# Antibody Fv variants against a Sphingomonadales BrnT family toxin

The target is a BrnT family toxin from Sphingomonadales.

Target sequence: MEFEWNDTKCESNIAKHGIDFVRAITIWRGDVIDPAASRQMPTETRLAALGTIGDDDLVICVVYALRQGFRRIISARRARRNERRYYQDQFGHGQ

Starting Fv, numbered sequentially along each chain: VH: QVQLVQSGAEVKKPGASVKVSCKASGYTFTSHAIHWVRQAPGQGLEWMGRINPKTVFTKYAPRLQDRVTMTRDTSTSTVYMELSSLRSEDTAVYYCARPTSDPDDPMGVWGQGTTVTVSS VL: DVVMTQSPLSLPVTLGQPASISCKSSQSYLEKYLKAFLNWFQQRPGQSPRRLIYKGSNRDSGVPDRFSGSGSGTDFTLKISRVEAEDVGVYYCMQNLDGPYTFGQGTRLEIK

All structures and changes in binding described here are computed predictions, not measurements.

## Trial 1: L:Y33R

In the L:Y33R variant, predicted recognition of the target is far poorer than in the reference (the best design so far, here the starting Fv). Binder residues are prefixed H: (heavy chain) or L: (light chain), while target residues have no prefix. L:Y33, in CDR-L1, hydrogen-bonds to the backbone of F3 and lies against W5, V22 and I25. The arginine variant cannot be placed reliably on the target, but a flexible, charged side chain is probably a poor substitute for an aromatic ring on this hydrophobic patch.

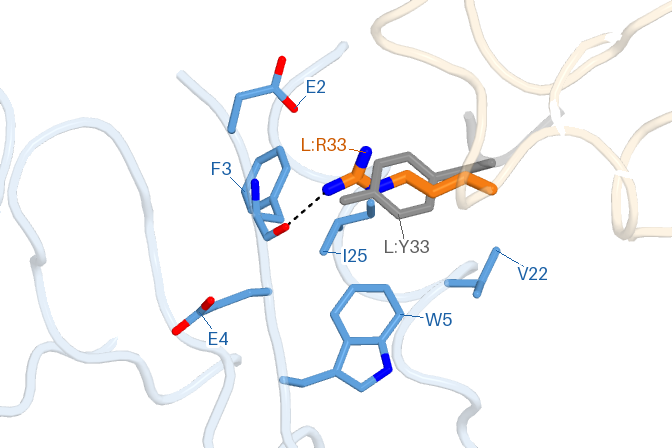
L:Y33R, with the old side chain in gray, the new one in orange, and target residues including F3, W5, V22 and I25 in blue. Throughout, dashed lines are the polar contacts of just the one model drawn; the text follows the consensus of the predictions, so the two can differ.

## Trial 2: L:Y29V

When L:Y29V is applied, contact with the target is expected to weaken sharply. In the reference, this CDR-L1 tyrosine hydrogen-bonds to the backbone of M1 and rests against R29. The variant yields no dependable model of the complex. Valine is short, β-branched and nonpolar, so it may forfeit these contacts or disturb the shape of the loop.

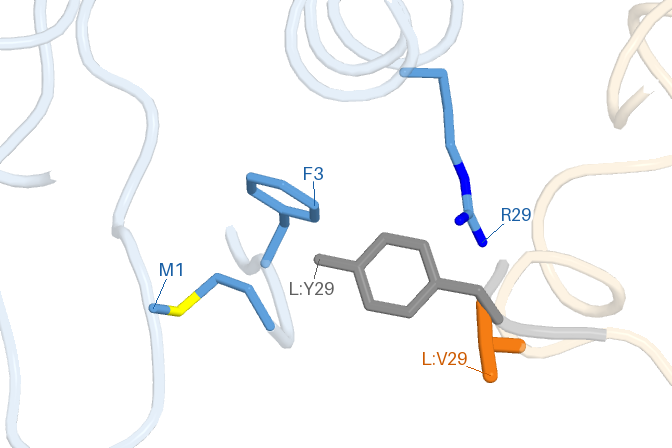
L:Y29V with target residues M1, F3 and R29.

## Trial 3: H:T55N

H:T55N is predicted to be roughly affinity-neutral and is not carried forward. The CDR-H2 threonine only grazes D57 and G94, and asparagine makes similarly faint contact with these residues and H93. Exchanging small polar side chains at the rim of the interface appears to matter little.

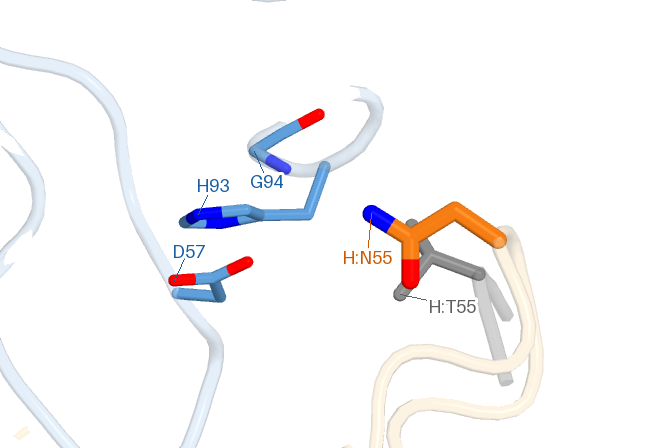
H:T55N with target residues D57, H93 and G94.

## Trial 4: H:F57Q

H:F57Q gives a binder predicted to hold the target more loosely than the reference does. H:F57, in CDR-H2, sits against H93. Loss of this contact between ring-bearing side chains could contribute, but the glutamine complex is too uncertain to establish a cause.

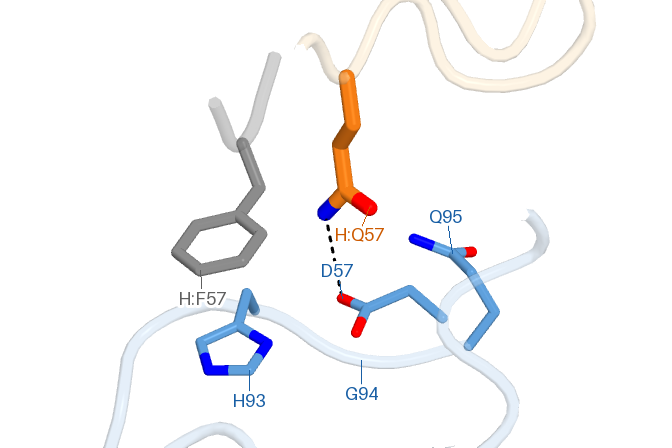
H:F57Q with target residues D57, H93, G94 and Q95.

## Trial 5: L:Y101F

Modelling indicates that L:Y101F greatly weakens the interface. The CDR-L3 tyrosine hydrogen-bonds to D55, an aspartate also engaged by H:H35 and H:R50. No reliable bound structure emerges for the variant. Because phenylalanine keeps the ring and lacks only the hydroxyl, the result suggests that the hydrogen bond to D55 is important.

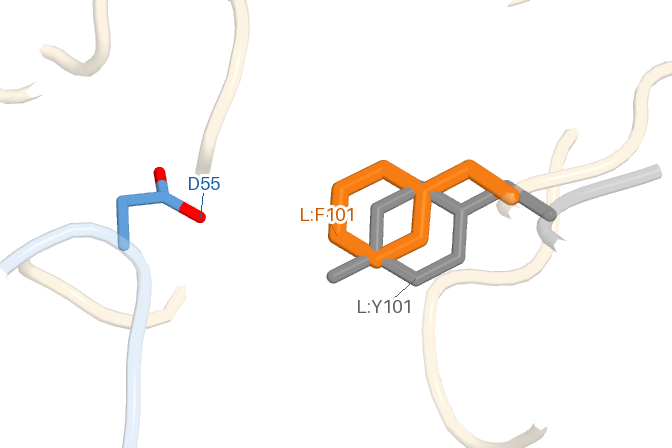
L:Y101F with target residue D55.

## Trial 6: H:D104T

In the H:D104T variant, computed recognition of the target is far poorer, and the starting Fv remains the reference. H:D104, in CDR-H3, lies against R23 and forms a salt bridge with it. The variant's contacts are uncertain, but neutral threonine cannot supply this charge pairing, which probably accounts for the loss.

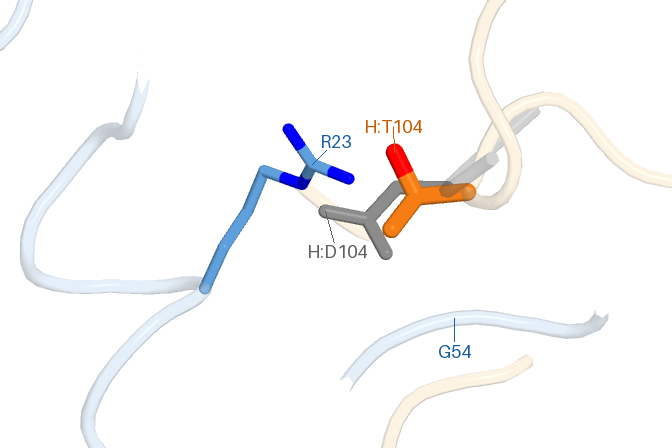
H:D104T with target residues R23 and G54.

## Trial 7: L:L30W

When L:L30W is applied, contact with the target is expected to strengthen, and the variant becomes the reference. Leucine at this CDR-L1 position touches F3 and R29. Tryptophan keeps both and extends to the helical residues I25 and T26, so its broad indole ring plausibly covers this largely nonpolar surface more completely. Elsewhere, H:F57 gains contact with D57, while L:Y29 no longer rests against R29.

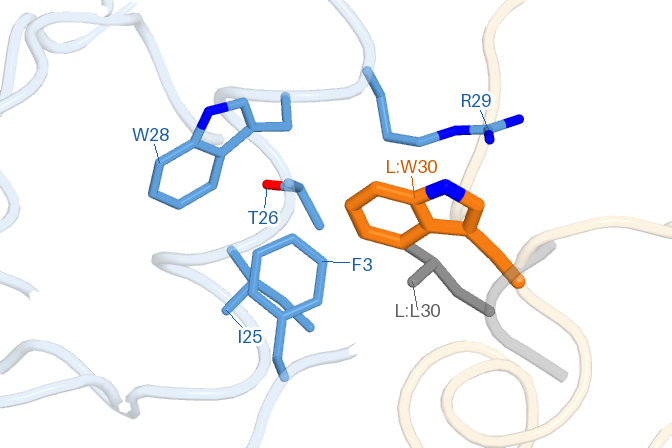
L:L30W with target residues F3, I25, T26, W28 and R29.

## Trial 8: H:F57N

H:F57N is computed to be about affinity-neutral, so phenylalanine is retained. In the reference, the CDR-H2 ring lies against D57 and H93, whereas the smaller asparagine only brushes them. An aromatic residue thus seems dispensable here, at least with L:W30 present. The contacts do not explain why glutamine fares worse in trial 4, where both the substitution and the background differ.

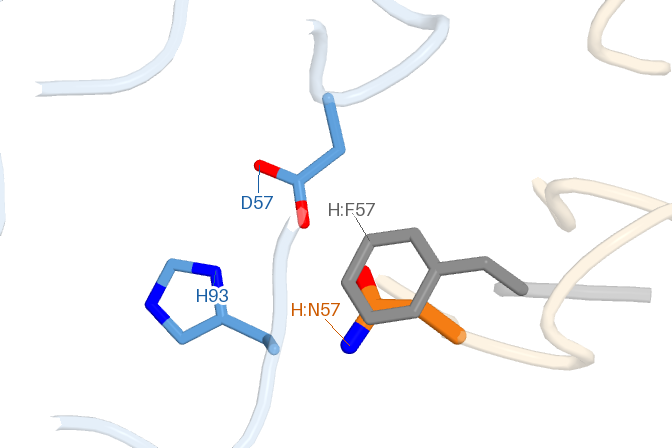
H:F57N with target residues D57 and H93.

## Trial 9: L:L97D

L:L97D is predicted to produce a far looser binder than the reference. The CDR-L3 leucine makes only marginal contact with T26 and R29, and the aspartate variant has no trustworthy bound arrangement. Such slight contacts do not explain so large an effect. Leucine may help to support the neighbouring loops, a role for which a short, charged side chain would be ill suited.

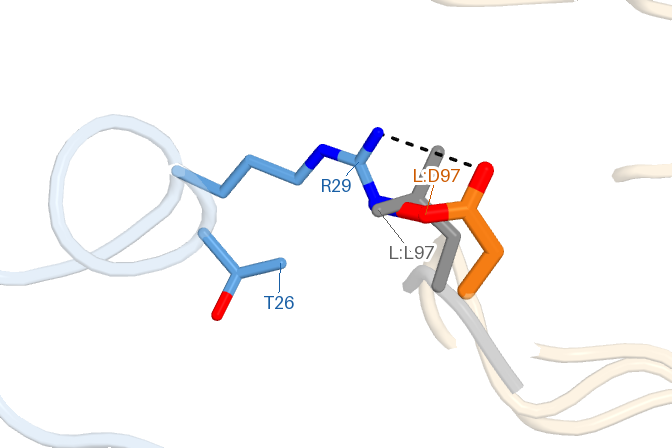
L:L97D with target residues T26 and R29.

## Trial 10: L:D98Q

Modelling indicates that L:D98Q strengthens the interface, and the mutation joins L:L30W in the reference. The CDR-L3 aspartate forms a salt bridge with R29, whereas the longer, neutral glutamine hydrogen-bonds to that arginine and lies against it. Elsewhere, H:R50 exchanges its close packing with D55 for a salt bridge to D57, H:N52 gains a hydrogen bond to D57, and L:Y101 settles against D55. The benefit may therefore combine a closer fit at R29 with better engagement of the target's acidic loop.

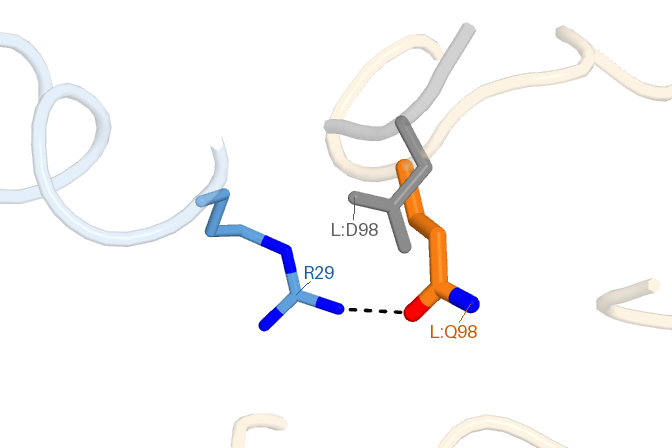
L:D98Q with target residue R29.

## Trial 11: H:D104T

With H:D104T introduced into the updated reference, predicted recognition is again far poorer. Threonine stays against R23 and also touches I53 and G54, but the CDR-H3 salt bridge is gone. H:R50 and H:N52 lose their bonds to D57, and L:Y33 loses contact with W5. Added packing of H:R50 with D55 and of H:P103 with D56 evidently does not compensate. The same outcome in both backgrounds suggests that proximity to R23 is not enough without the negative charge.

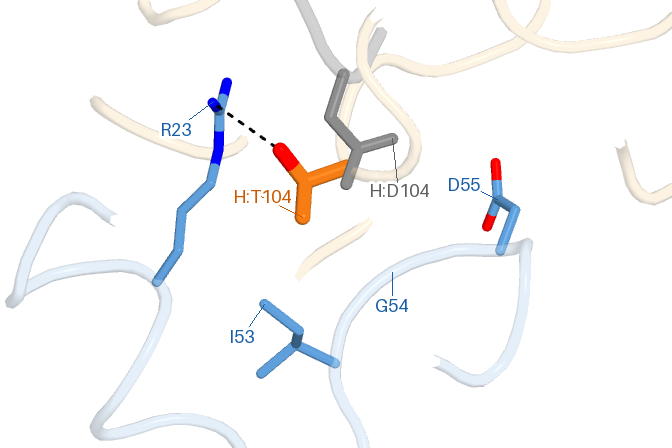
H:D104T with target residues R23, I53, G54 and D55.

## Trial 12: L:G99Y

When L:G99Y is applied, binding is expected to persist essentially unchanged, and the reference keeps glycine. This CDR-L3 residue has no consistent contact with the target. Tyrosine adds a hydrogen bond to D55, and L:Y29 regains its bond to the M1 backbone. Since D55 already has polar partners, another may bring too little to offset the cost of accommodating a bulky ring.

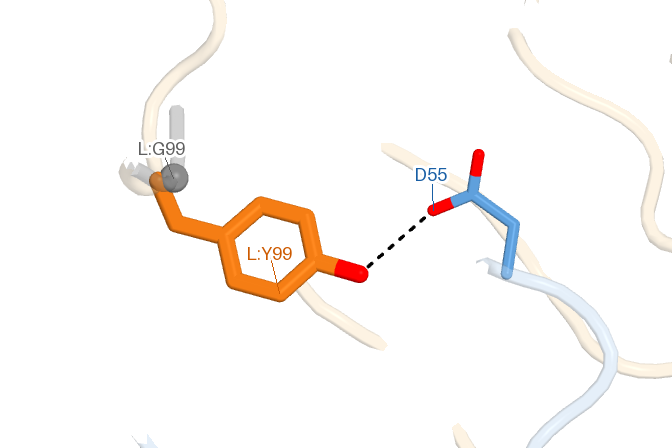
L:G99Y with target residue D55.

## Trial 13: H:N52D

H:N52D is predicted to be strongly affinity-reducing. The CDR-H2 asparagine hydrogen-bonds to D57 and to the backbone of D56, whereas aspartate bonds to Q95 instead. H:R50 also loses its salt bridge to D57, although it gains a hydrogen bond to the D55 backbone. The mutation preserves size but replaces a hydrogen-bond donor with a negative charge, which is probably repelled by D55, D56 and D57.

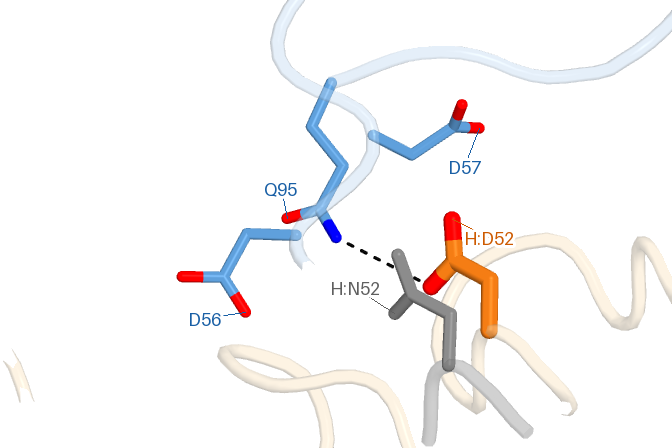
H:N52D with target residues D56, D57 and Q95.

## Trial 14: L:Y29E

L:Y29E yields a binder predicted to be tighter than the reference, and the mutation is carried forward. In this background, neither tyrosine nor glutamate at this CDR-L1 position makes lasting contact with the target, so direct contacts do not explain the gain. Glutamate may suit a solvent-facing site or favor a useful loop conformation. The contrast with valine in trial 2 could reflect either side-chain chemistry or the earlier background, in which tyrosine still touches M1 and R29.

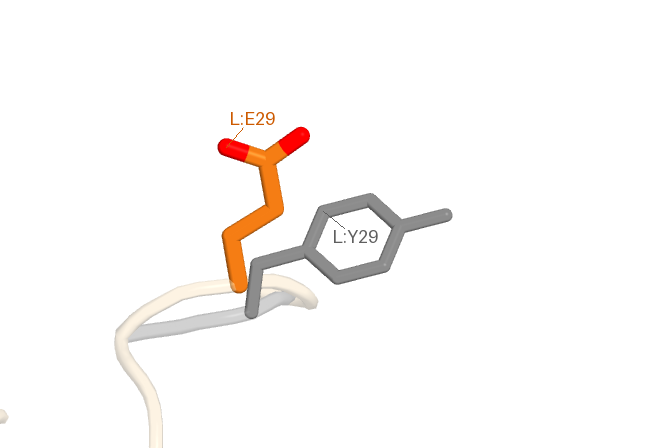
L:Y29E, with no target residue near enough to be drawn.

## Trial 15: L:L97Q

Modelling indicates that L:L97Q greatly weakens the interface, so leucine is retained. Its faint contacts with T26 and R29 disappear with glutamine, while L:F37 gains contact with R23. These small changes do not account for the outcome. As both a charged and a neutral polar replacement fare badly, leucine's hydrophobic bulk may be needed to organize CDR-L3 and its surroundings.

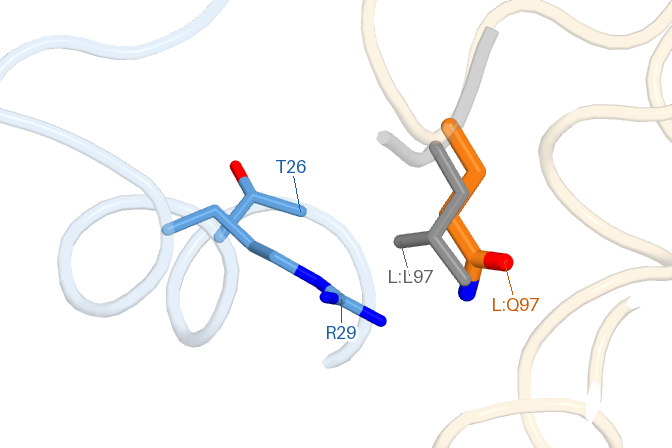
L:L97Q with target residues T26 and R29.

## Final design: L:Y29E, L:L30W and L:D98Q

The best design of the series carries L:Y29E, L:L30W and L:D98Q. It is predicted to bind far better than the starting Fv, and its interface is modelled with confidence.

Final sequence: VH: QVQLVQSGAEVKKPGASVKVSCKASGYTFTSHAIHWVRQAPGQGLEWMGRINPKTVFTKYAPRLQDRVTMTRDTSTSTVYMELSSLRSEDTAVYYCARPTSDPDDPMGVWGQGTTVTVSS VL: DVVMTQSPLSLPVTLGQPASISCKSSQSEWEKYLKAFLNWFQQRPGQSPRRLIYKGSNRDSGVPDRFSGSGSGTDFTLKISRVEAEDVGVYYCMQNLQGPYTFGQGTRLEIK

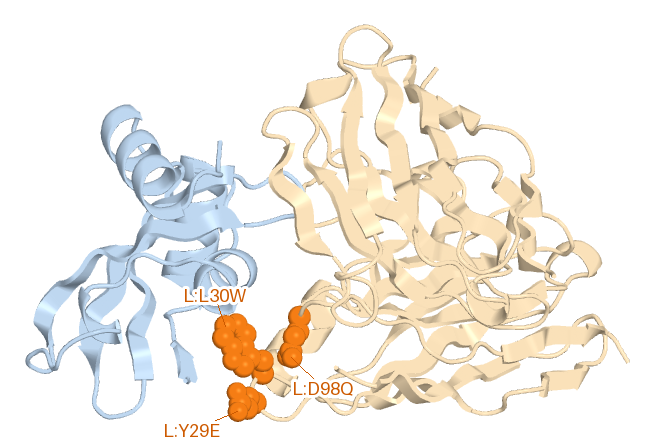
The final complex, with the target in pale blue, the binder in pale orange, and the side chains changed by L:Y29E, L:L30W and L:D98Q as orange spheres.

## What the predictions favor

On the nonpolar surface formed by the target's N-terminal segment and helix, the predictions favor large aromatic side chains in CDR-L1. In the final design, L:Y33 covers F3, W5, V22 and I25 and hydrogen-bonds to the F3 backbone. L:W30 lies against F3, I25, W28 and R29, while L:A36 and L:F37 extend the coverage around V22.

At the acidic loop from D55 to D57, they favor hydrogen-bond donors and a positive charge. H:H35 and the hydroxyl of L:Y101 engage D55, H:H32 and the backbone of H:A33 engage D56, and H:N52 and H:R50 engage D57.

The target's arginines call for different partners. R23 is better served by the carboxylate of H:D104 than by threonine, whereas R29 is better served by glutamine at L:98 than by aspartate, so each salt bridge needs judging in its own setting. The predictions also favor leucine at L:97 and glutamate at L:29, despite little or no direct contact.

The changes to avoid are those that put a charge on the hydrophobic patch (L:Y33R), bring an acid to the acidic loop (H:N52D), remove a key polar partner (L:Y101F, H:D104T) or make L:97 polar. L:Y29V and H:F57Q are also disfavored in the starting background, while H:T55N, H:F57N and L:G99Y offer no clear predicted gain.